# Mutating a nanobody against a fungal thioredoxin domain-containing protein

The target was a thioredoxin domain-containing protein from the chytrid fungus Batrachochytrium dendrobatidis, and the binder was a nanobody (VHH) of 114 residues.

Target sequence: MVTPGTTIEAGDDLDAILRQAHHIPVIVDFYADWCGPCRILGPVLEKLVSANGKCILVKVNIDEAQEVSSRYQIASLPTVAAFRDGVLVDSFLGSRDPTFIKEFIEKISK

Starting nanobody: QVQLVESGGGLVQAEGSLRLSCLVSGDFSNVLTMGWYRQAPGKQREFVARIAYDDITDYADSVRGRFTISKDNSKKTLYLQMGSLQPEDTAVYYCRLLKYRIYWGQGTQVTVSS

Computed backbone of the complex, before any changes:
Amino acid sequence: MVTPGTTIEAGDDLDAILRQAHHIPVIVDFYADWCGPCRILGPVLEKLVSANGKCILVKVNIDEAQEVSSRYQIASLPTVAAFRDGVLVDSFLGSRDPTFIKEFIEKISK
Amino acid sequence: QVQLVESGGGLVQAEGSLRLSCLVSGDFSNVLTMGWYRQAPGKQREFVARIAYDDITDYADSVRGRFTISKDNSKKTLYLQMGSLQPEDTAVYYCRLLKYRIYWGQGTQVTVSS
């Protein structure tokens, strides 16, 4: 069901998506509409995930997914987390330059 | 585009049963999850039940054992069978569907009298 290189706008459904990804790595962008740096990071992540083609990007608006954001202890925005087979394997906080993000994606995709 | 229309709400006595339906119109391909949320007056909308495309279901603790979520893909319809209803279940019930983004229905009122 999930397609590598694509972006999904999700809410409280994150765990169901992680389960359905099977062996496809999932990069999660926790954001909010009021978050200025999130507006810069989101499009960059989407573009680089699409170019990489080996993982998916899941975007979670914390104002629309309070149970999920609390359970994952999201304390600052943006928070980017990477999952493999349902397990958190890496993360970073804040907006970063595209070279950093590209290397993060490549590492998660192997 | 996807549109969701709920039906089946109404007034029922405590310990009674209702079945809610949610008809999905438009492109049904690549649906990842479908679910039900509810909102009582003065409260935040809360999760009730979810069914993923792999048919794994999740329920809020307050409804586990009393409510059953199911789907019929041929009819593009999501169901919520509600049993042993209590006044605390009184709320507007919303159908929710996830594809590449979240879609909401307009809601259907369920009122449980004592």

The site lay at the target's N-terminal end. It took in loop residues from M1 onward, a short strand from T7 to E9, a loop from A10 to D13, and a helix carrying A16, I17, R19 and Q20. Residues are numbered sequentially along each chain, so the nanobody's positions do not follow an antibody numbering scheme.

Each variant was made from the best design so far, called the current lead, which at first was the starting nanobody. All structures and outcomes were computed predictions, and none was checked by experiment.

## 1. R50S

The binder's R50, in CDR2, formed a salt bridge with target D13. The R50S variant was predicted to bind far less tightly than the current lead and was dropped.

It could not be placed reliably on the target. Serine has neither the charge nor the reach of arginine, so the mutation probably deprived the target's acidic loop of an important partner.

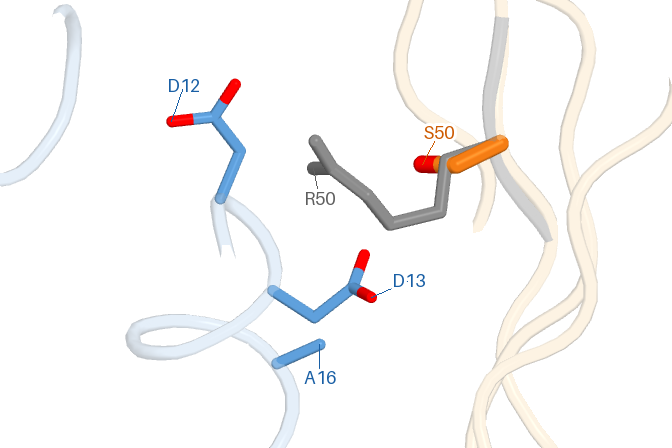
R50S laid onto the earlier design's pose, with the old side chain in gray, the new one in orange, and target D12, D13 and A16 in blue. In every panel, a dashed line is a polar contact in that particular model; only those that persist from model to model count as bonds in the text.

## 2. A52Y

A52, also in CDR2, only grazed A16, R19 and Q20 on the target's helix. Modelled binding was severely impaired in the A52Y variant, and alanine stayed.

No dependable arrangement of the complex emerged. Light contact does not always mean spare room, and a tyrosine ring may have been too bulky to fit against the helix.

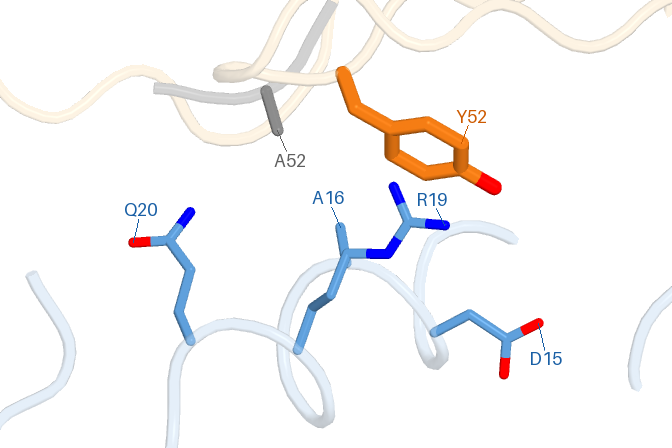
A52Y beside target D15, A16, R19 and Q20.

## 3. L98Q

In CDR3, L98 rested against target I8, A10, D13 and I17. The computed outcome for L98Q, compared with the current lead, was a large loss, and the mutation was discarded.

The variant's position on the target was too uncertain to assign contacts. Glutamine may have given up leucine's nonpolar packing without putting its amide where it could form compensating hydrogen bonds.

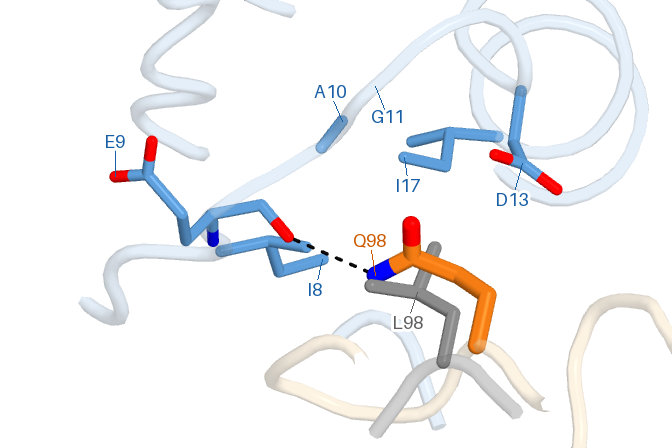
L98Q among target I8, E9, A10, G11, D13 and I17.

## 4. R50T

This mutation put threonine in place of the CDR2 arginine that paired with target D13. Once R50T was made, the binder was expected to grip far more loosely than the current lead, so arginine remained.

As with serine, there was no trustworthy model of the complex. Threonine's extra methyl group offered no rescue, which supported the idea that this position needed length, positive charge or both.

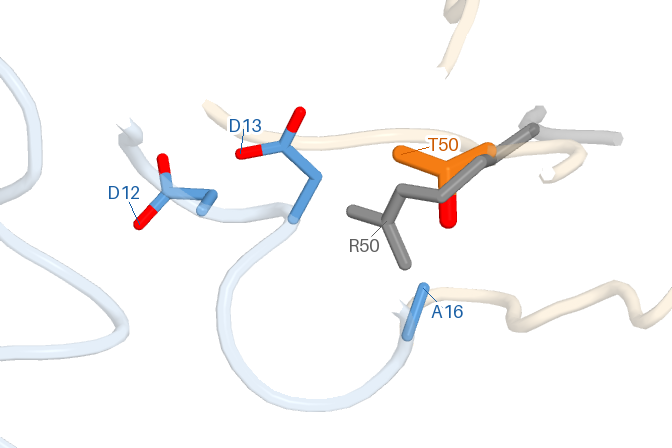
R50T near target D12, D13 and A16.

## 5. Y53S

Y53 in CDR2 made only glancing contact with target M1 and Q20. With Y53S included, the binder was predicted to outbind the current lead, and this variant took its place.

The new serine formed a hydrogen bond with target Q20. The ring had apparently contributed little, and removing its bulk may have let CDR2 meet the glutamine's polar side chain more comfortably.

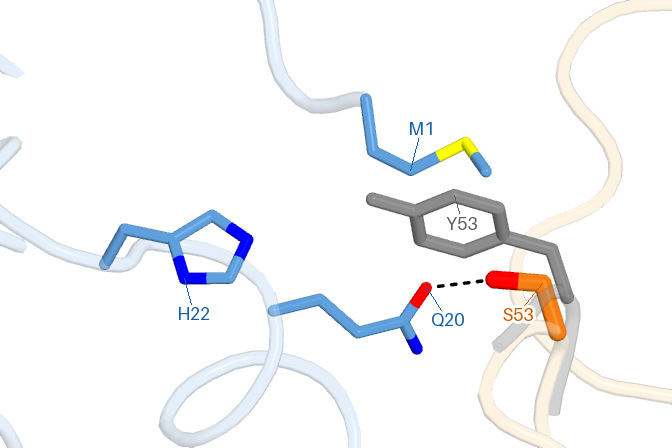
Y53S with target M1, Q20 and H22.

## 6. L98I

The binder's L98, which lay against target I8, A10, D13 and I17, was exchanged for its isomer. With L98I, the binder ranked above the current lead in predicted binding, and Y53S+L98I was carried forward.

Isoleucine kept the packing against target A10 and D13 but lost that against I8 and I17. Elsewhere, binder R50 gained packing against target D13, and binder I102 against target E9. A side chain that branches closer to the backbone may have let these other residues settle onto the target.

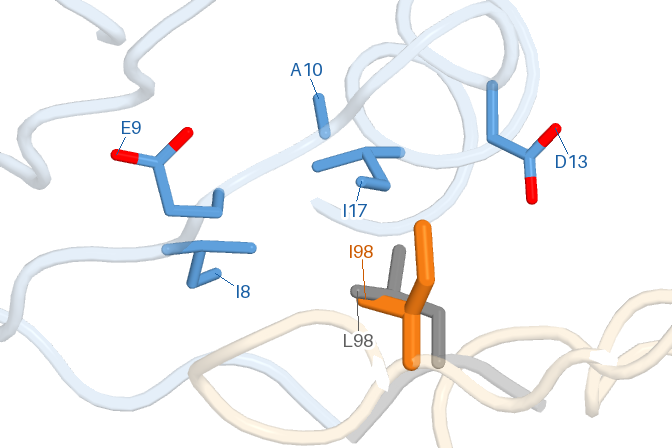
L98I among target I8, E9, A10, D13 and I17.

## 7. I56L

I56 in CDR2 leaned against target R19. The I56L variant was predicted to bind less tightly than the current lead and was set aside.

Leucine lay against the same arginine, so the contacts did not explain the loss. The different branching may simply have made a poorer fit.

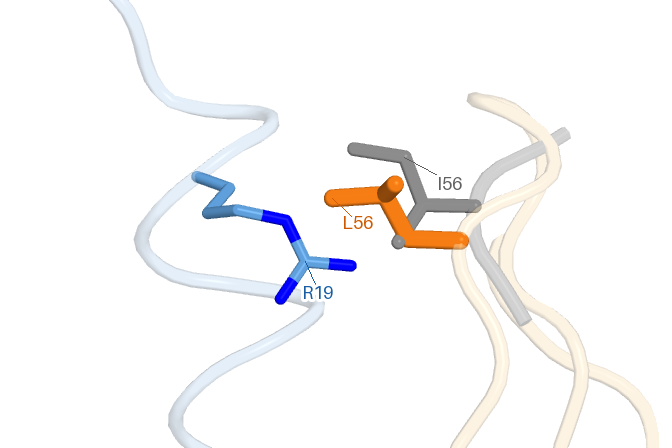
I56L next to target R19.

## 8. I102E

I102 in CDR3 was in contact with target E9. In the I102E variant, computed binding was badly impaired, and the current lead kept its isoleucine.

The new glutamate sat close to target E64, another negative charge. Repulsion was the likely cause, perhaps compounded by the removal of a nonpolar packing surface.

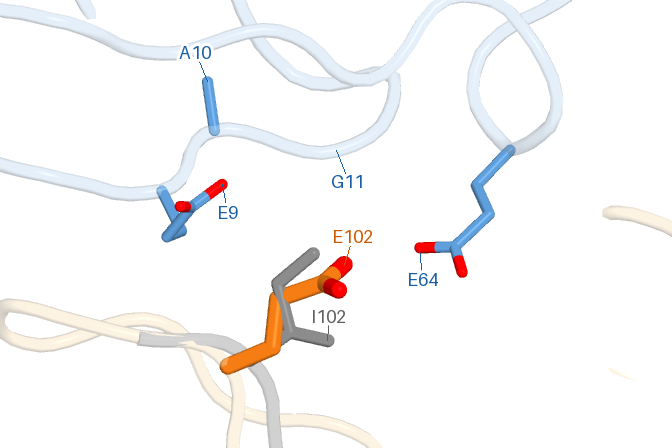
I102E with target E9, A10, G11 and E64.

## 9. D54N

The binder's D54, in CDR2, made a salt bridge with target R19. Against the current lead, the predicted outcome for D54N was a large loss, and aspartate was retained.

The variant had no well-defined placement on the target. Asparagine is nearly the same size and shape as aspartate but is neutral, so the result pointed to the negative charge as the important feature.

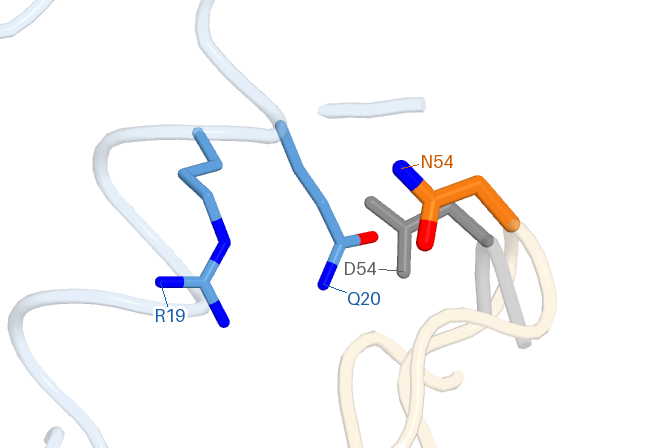
D54N near target R19 and Q20.

## 10. R96S

R96 in CDR3 formed a salt bridge with target D13. Once R96S was made, the modelled grip was far looser than that of the current lead, and the mutation was rejected.

The complex could not be modelled with any certainty. A short, neutral serine presumably could not replace the charge pairing, much as at binder position 50.

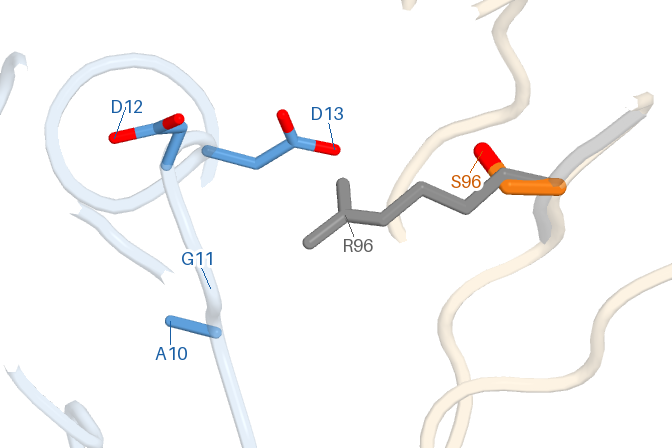
R96S laid onto the earlier design's pose, with target A10, G11, D12 and D13.

## 11. S53G

The binder's S53 was hydrogen-bonded to target Q20, and this mutation removed its side chain. With S53G included, the binder was expected to outbind the current lead, which therefore became Y53G+L98I relative to the start.

Glycine bonded to target Q20 through its backbone, so the serine hydroxyl was dispensable. Glycine's small size and conformational freedom may have helped the main chain approach the helix, extending the trend from tyrosine to serine.

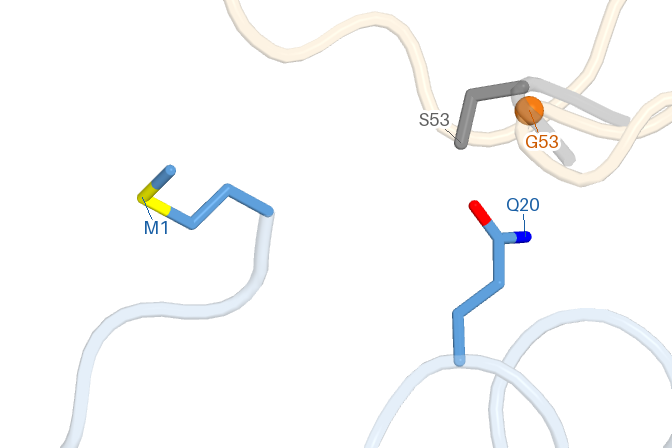
S53G with target M1 and Q20.

## 12. T33I

T33 in CDR1 sat against target D13 and formed a hydrogen bond with it. With T33I, the binder ranked below the current lead in predicted binding, so threonine stayed.

Isoleucine touched target D13 and I17, but the hydrogen bond was gone. The added nonpolar contact probably did not repay the cost of taking a hydroxyl partner away from a carboxylate.

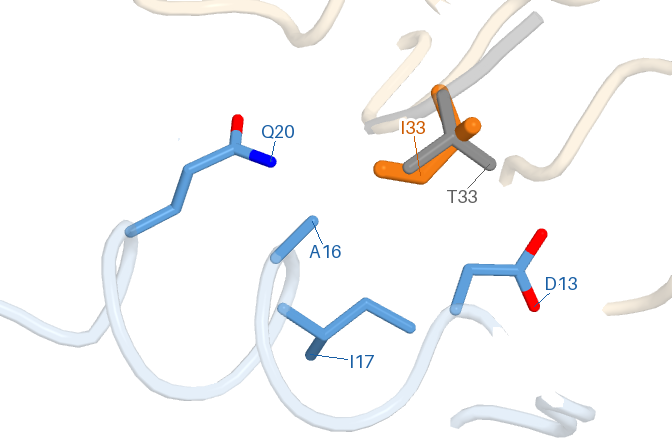
T33I beside target D13, A16, I17 and Q20.

## 13. I98N

I98 in CDR3 rested on target A10 and D13. The computed outcome for I98N, compared with the current lead, was a gain, and Y53G+L98N was carried forward.

Asparagine formed hydrogen bonds with target D13 and the backbone of target E9. The surrounding contacts also shifted. The binder's framework residue Y37 gained packing and a hydrogen bond with target D12, while binder R50 lost its salt bridge with D13 and bonded to the backbone of D12.

Glutamine had fared very poorly at this position with the same amide group, although in an earlier design. Being one methylene shorter, asparagine probably placed that group better. The rearrangement around target D12 may also have contributed.

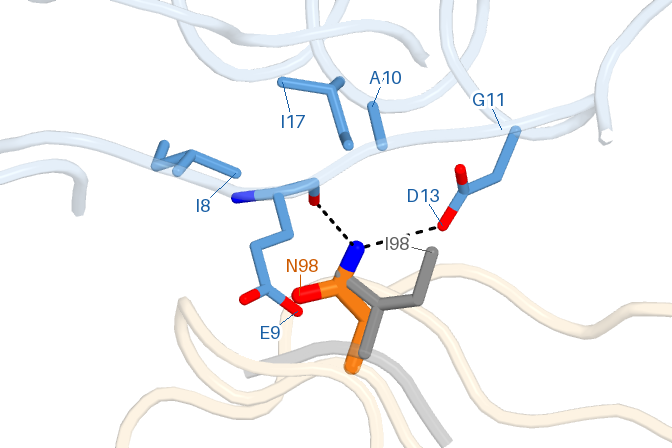
I98N among target I8, E9, A10, G11, D13 and I17.

## 14. N98P

Proline replaced the binder's N98, which bonded to target D13 and the E9 backbone. With N98P included, the binder was predicted to underperform the current lead by a wide margin, and asparagine was kept.

No credible bound arrangement was found. Proline cannot donate hydrogen bonds and restricts the backbone, so it may have both removed the polar contacts and distorted CDR3.

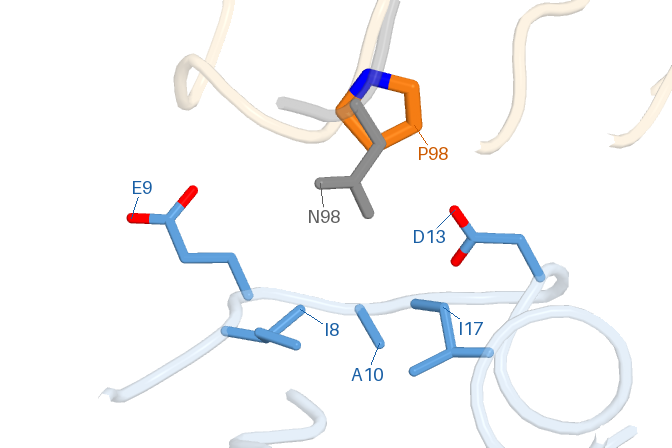
N98P laid onto the earlier design's pose, with target I8, E9, A10, D13 and I17.

## 15. R101I

R101 in CDR3 lay against target E9. With R101I, the binder ranked roughly alongside the current lead in modelled binding, and the mutation was not adopted.

Isoleucine only brushed target E9, and the neighboring binder residue I102 lost its backbone hydrogen bond to that glutamate. These contacts apparently mattered little, or their loss was offset in some way the contacts did not reveal.

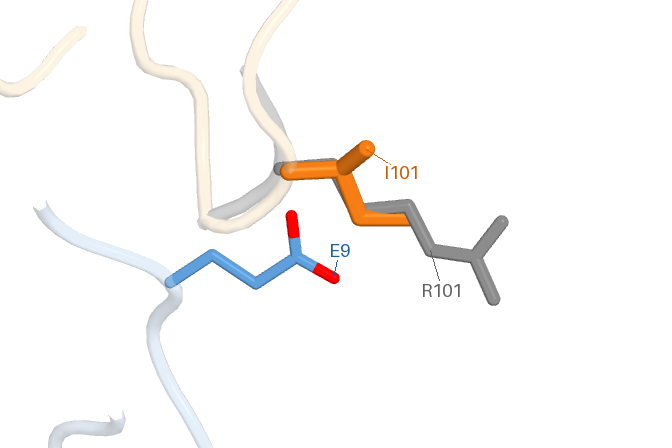
R101I next to target E9.

## 16. I56V

This mutation trimmed a carbon from the binder's I56, which leaned on target R19. The I56V variant was predicted to bind about as well as the current lead, which stayed in place.

Valine maintained the contact with target R19. Valine and isoleucine both branch at the beta carbon, unlike leucine, which suggested that shape mattered more here than size.

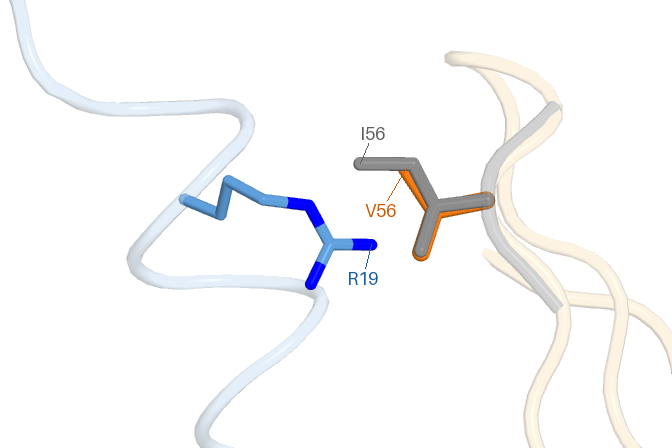
I56V next to target R19.

## 17. A52S

The binder's A52 made light contact with target A16, R19 and Q20. Computed binding was essentially unchanged in the A52S variant, and the current lead kept alanine.

Serine added a hydrogen bond to target R19, whose benefit may have been cancelled by the cost of stripping water from the polar groups. The position seemed to have room for serine, though not for tyrosine.

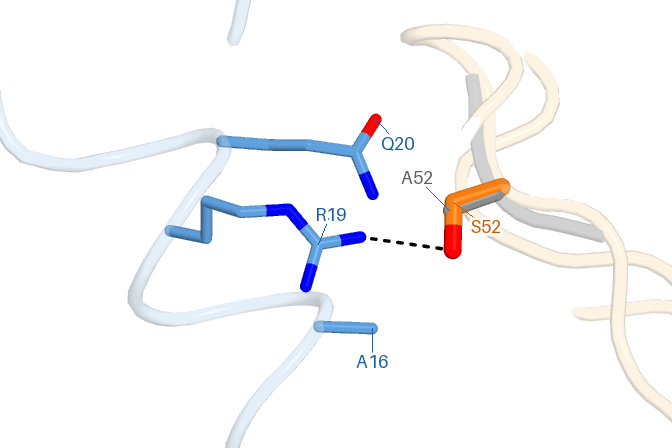
A52S beside target A16, R19 and Q20.

## The best design and what the target wanted

The best design was Y53G+L98N, reached through Y53S, L98I, S53G and I98N. It was predicted to bind far better than the starting nanobody, and its interface was modelled with confidence.

Final nanobody: QVQLVESGGGLVQAEGSLRLSCLVSGDFSNVLTMGWYRQAPGKQREFVARIAGDDITDYADSVRGRFTISKDNSKKTLYLQMGSLQPEDTAVYYCRLNKYRIYWGQGTQVTVSS

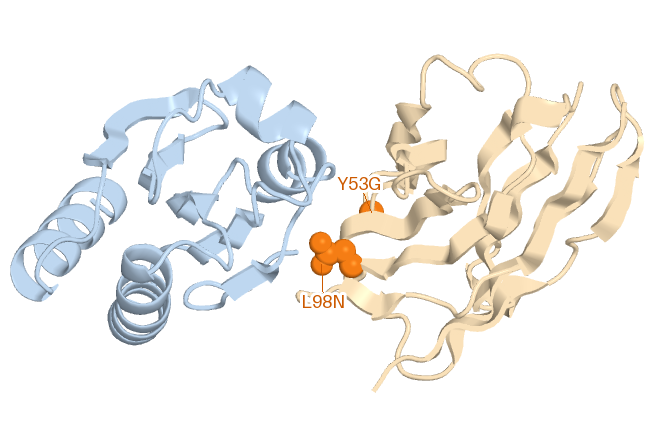
The whole final complex, with the target in pale blue, the binder in pale orange and the changes from the start, Y53G+L98N, as orange spheres.

At the target's acidic loop, the predictions favored positive charges and well-placed hydrogen bond donors. In the final design, binder R50 formed a salt bridge with target D12, supported by Y37, and binder R96 paired with target D13, supported by T33 and N98. Asparagine was the best residue tried at position 98, where it also reached the backbone of the target's strand.

At the target's helix, the predictions favored meeting R19 with a negative charge at binder position 54 and a beta-branched nonpolar side chain at 56. Target Q20 was held by the backbones of binder L32 and G53, and small residues suited positions 52 and 53. Binder Y100, R101 and I102 lay along the target's strand and adjoining loops, although Y100, like L32 and Y37, was never mutated to test its contribution.

The predictions argued against removing the binder's charges at 50, 54 or 96, replacing the hydroxyl at 33 with a nonpolar group, or putting bulk at 52, leucine at 56, or glutamine or proline at 98. They also disfavored an acidic side chain at binder position 102, near target E64.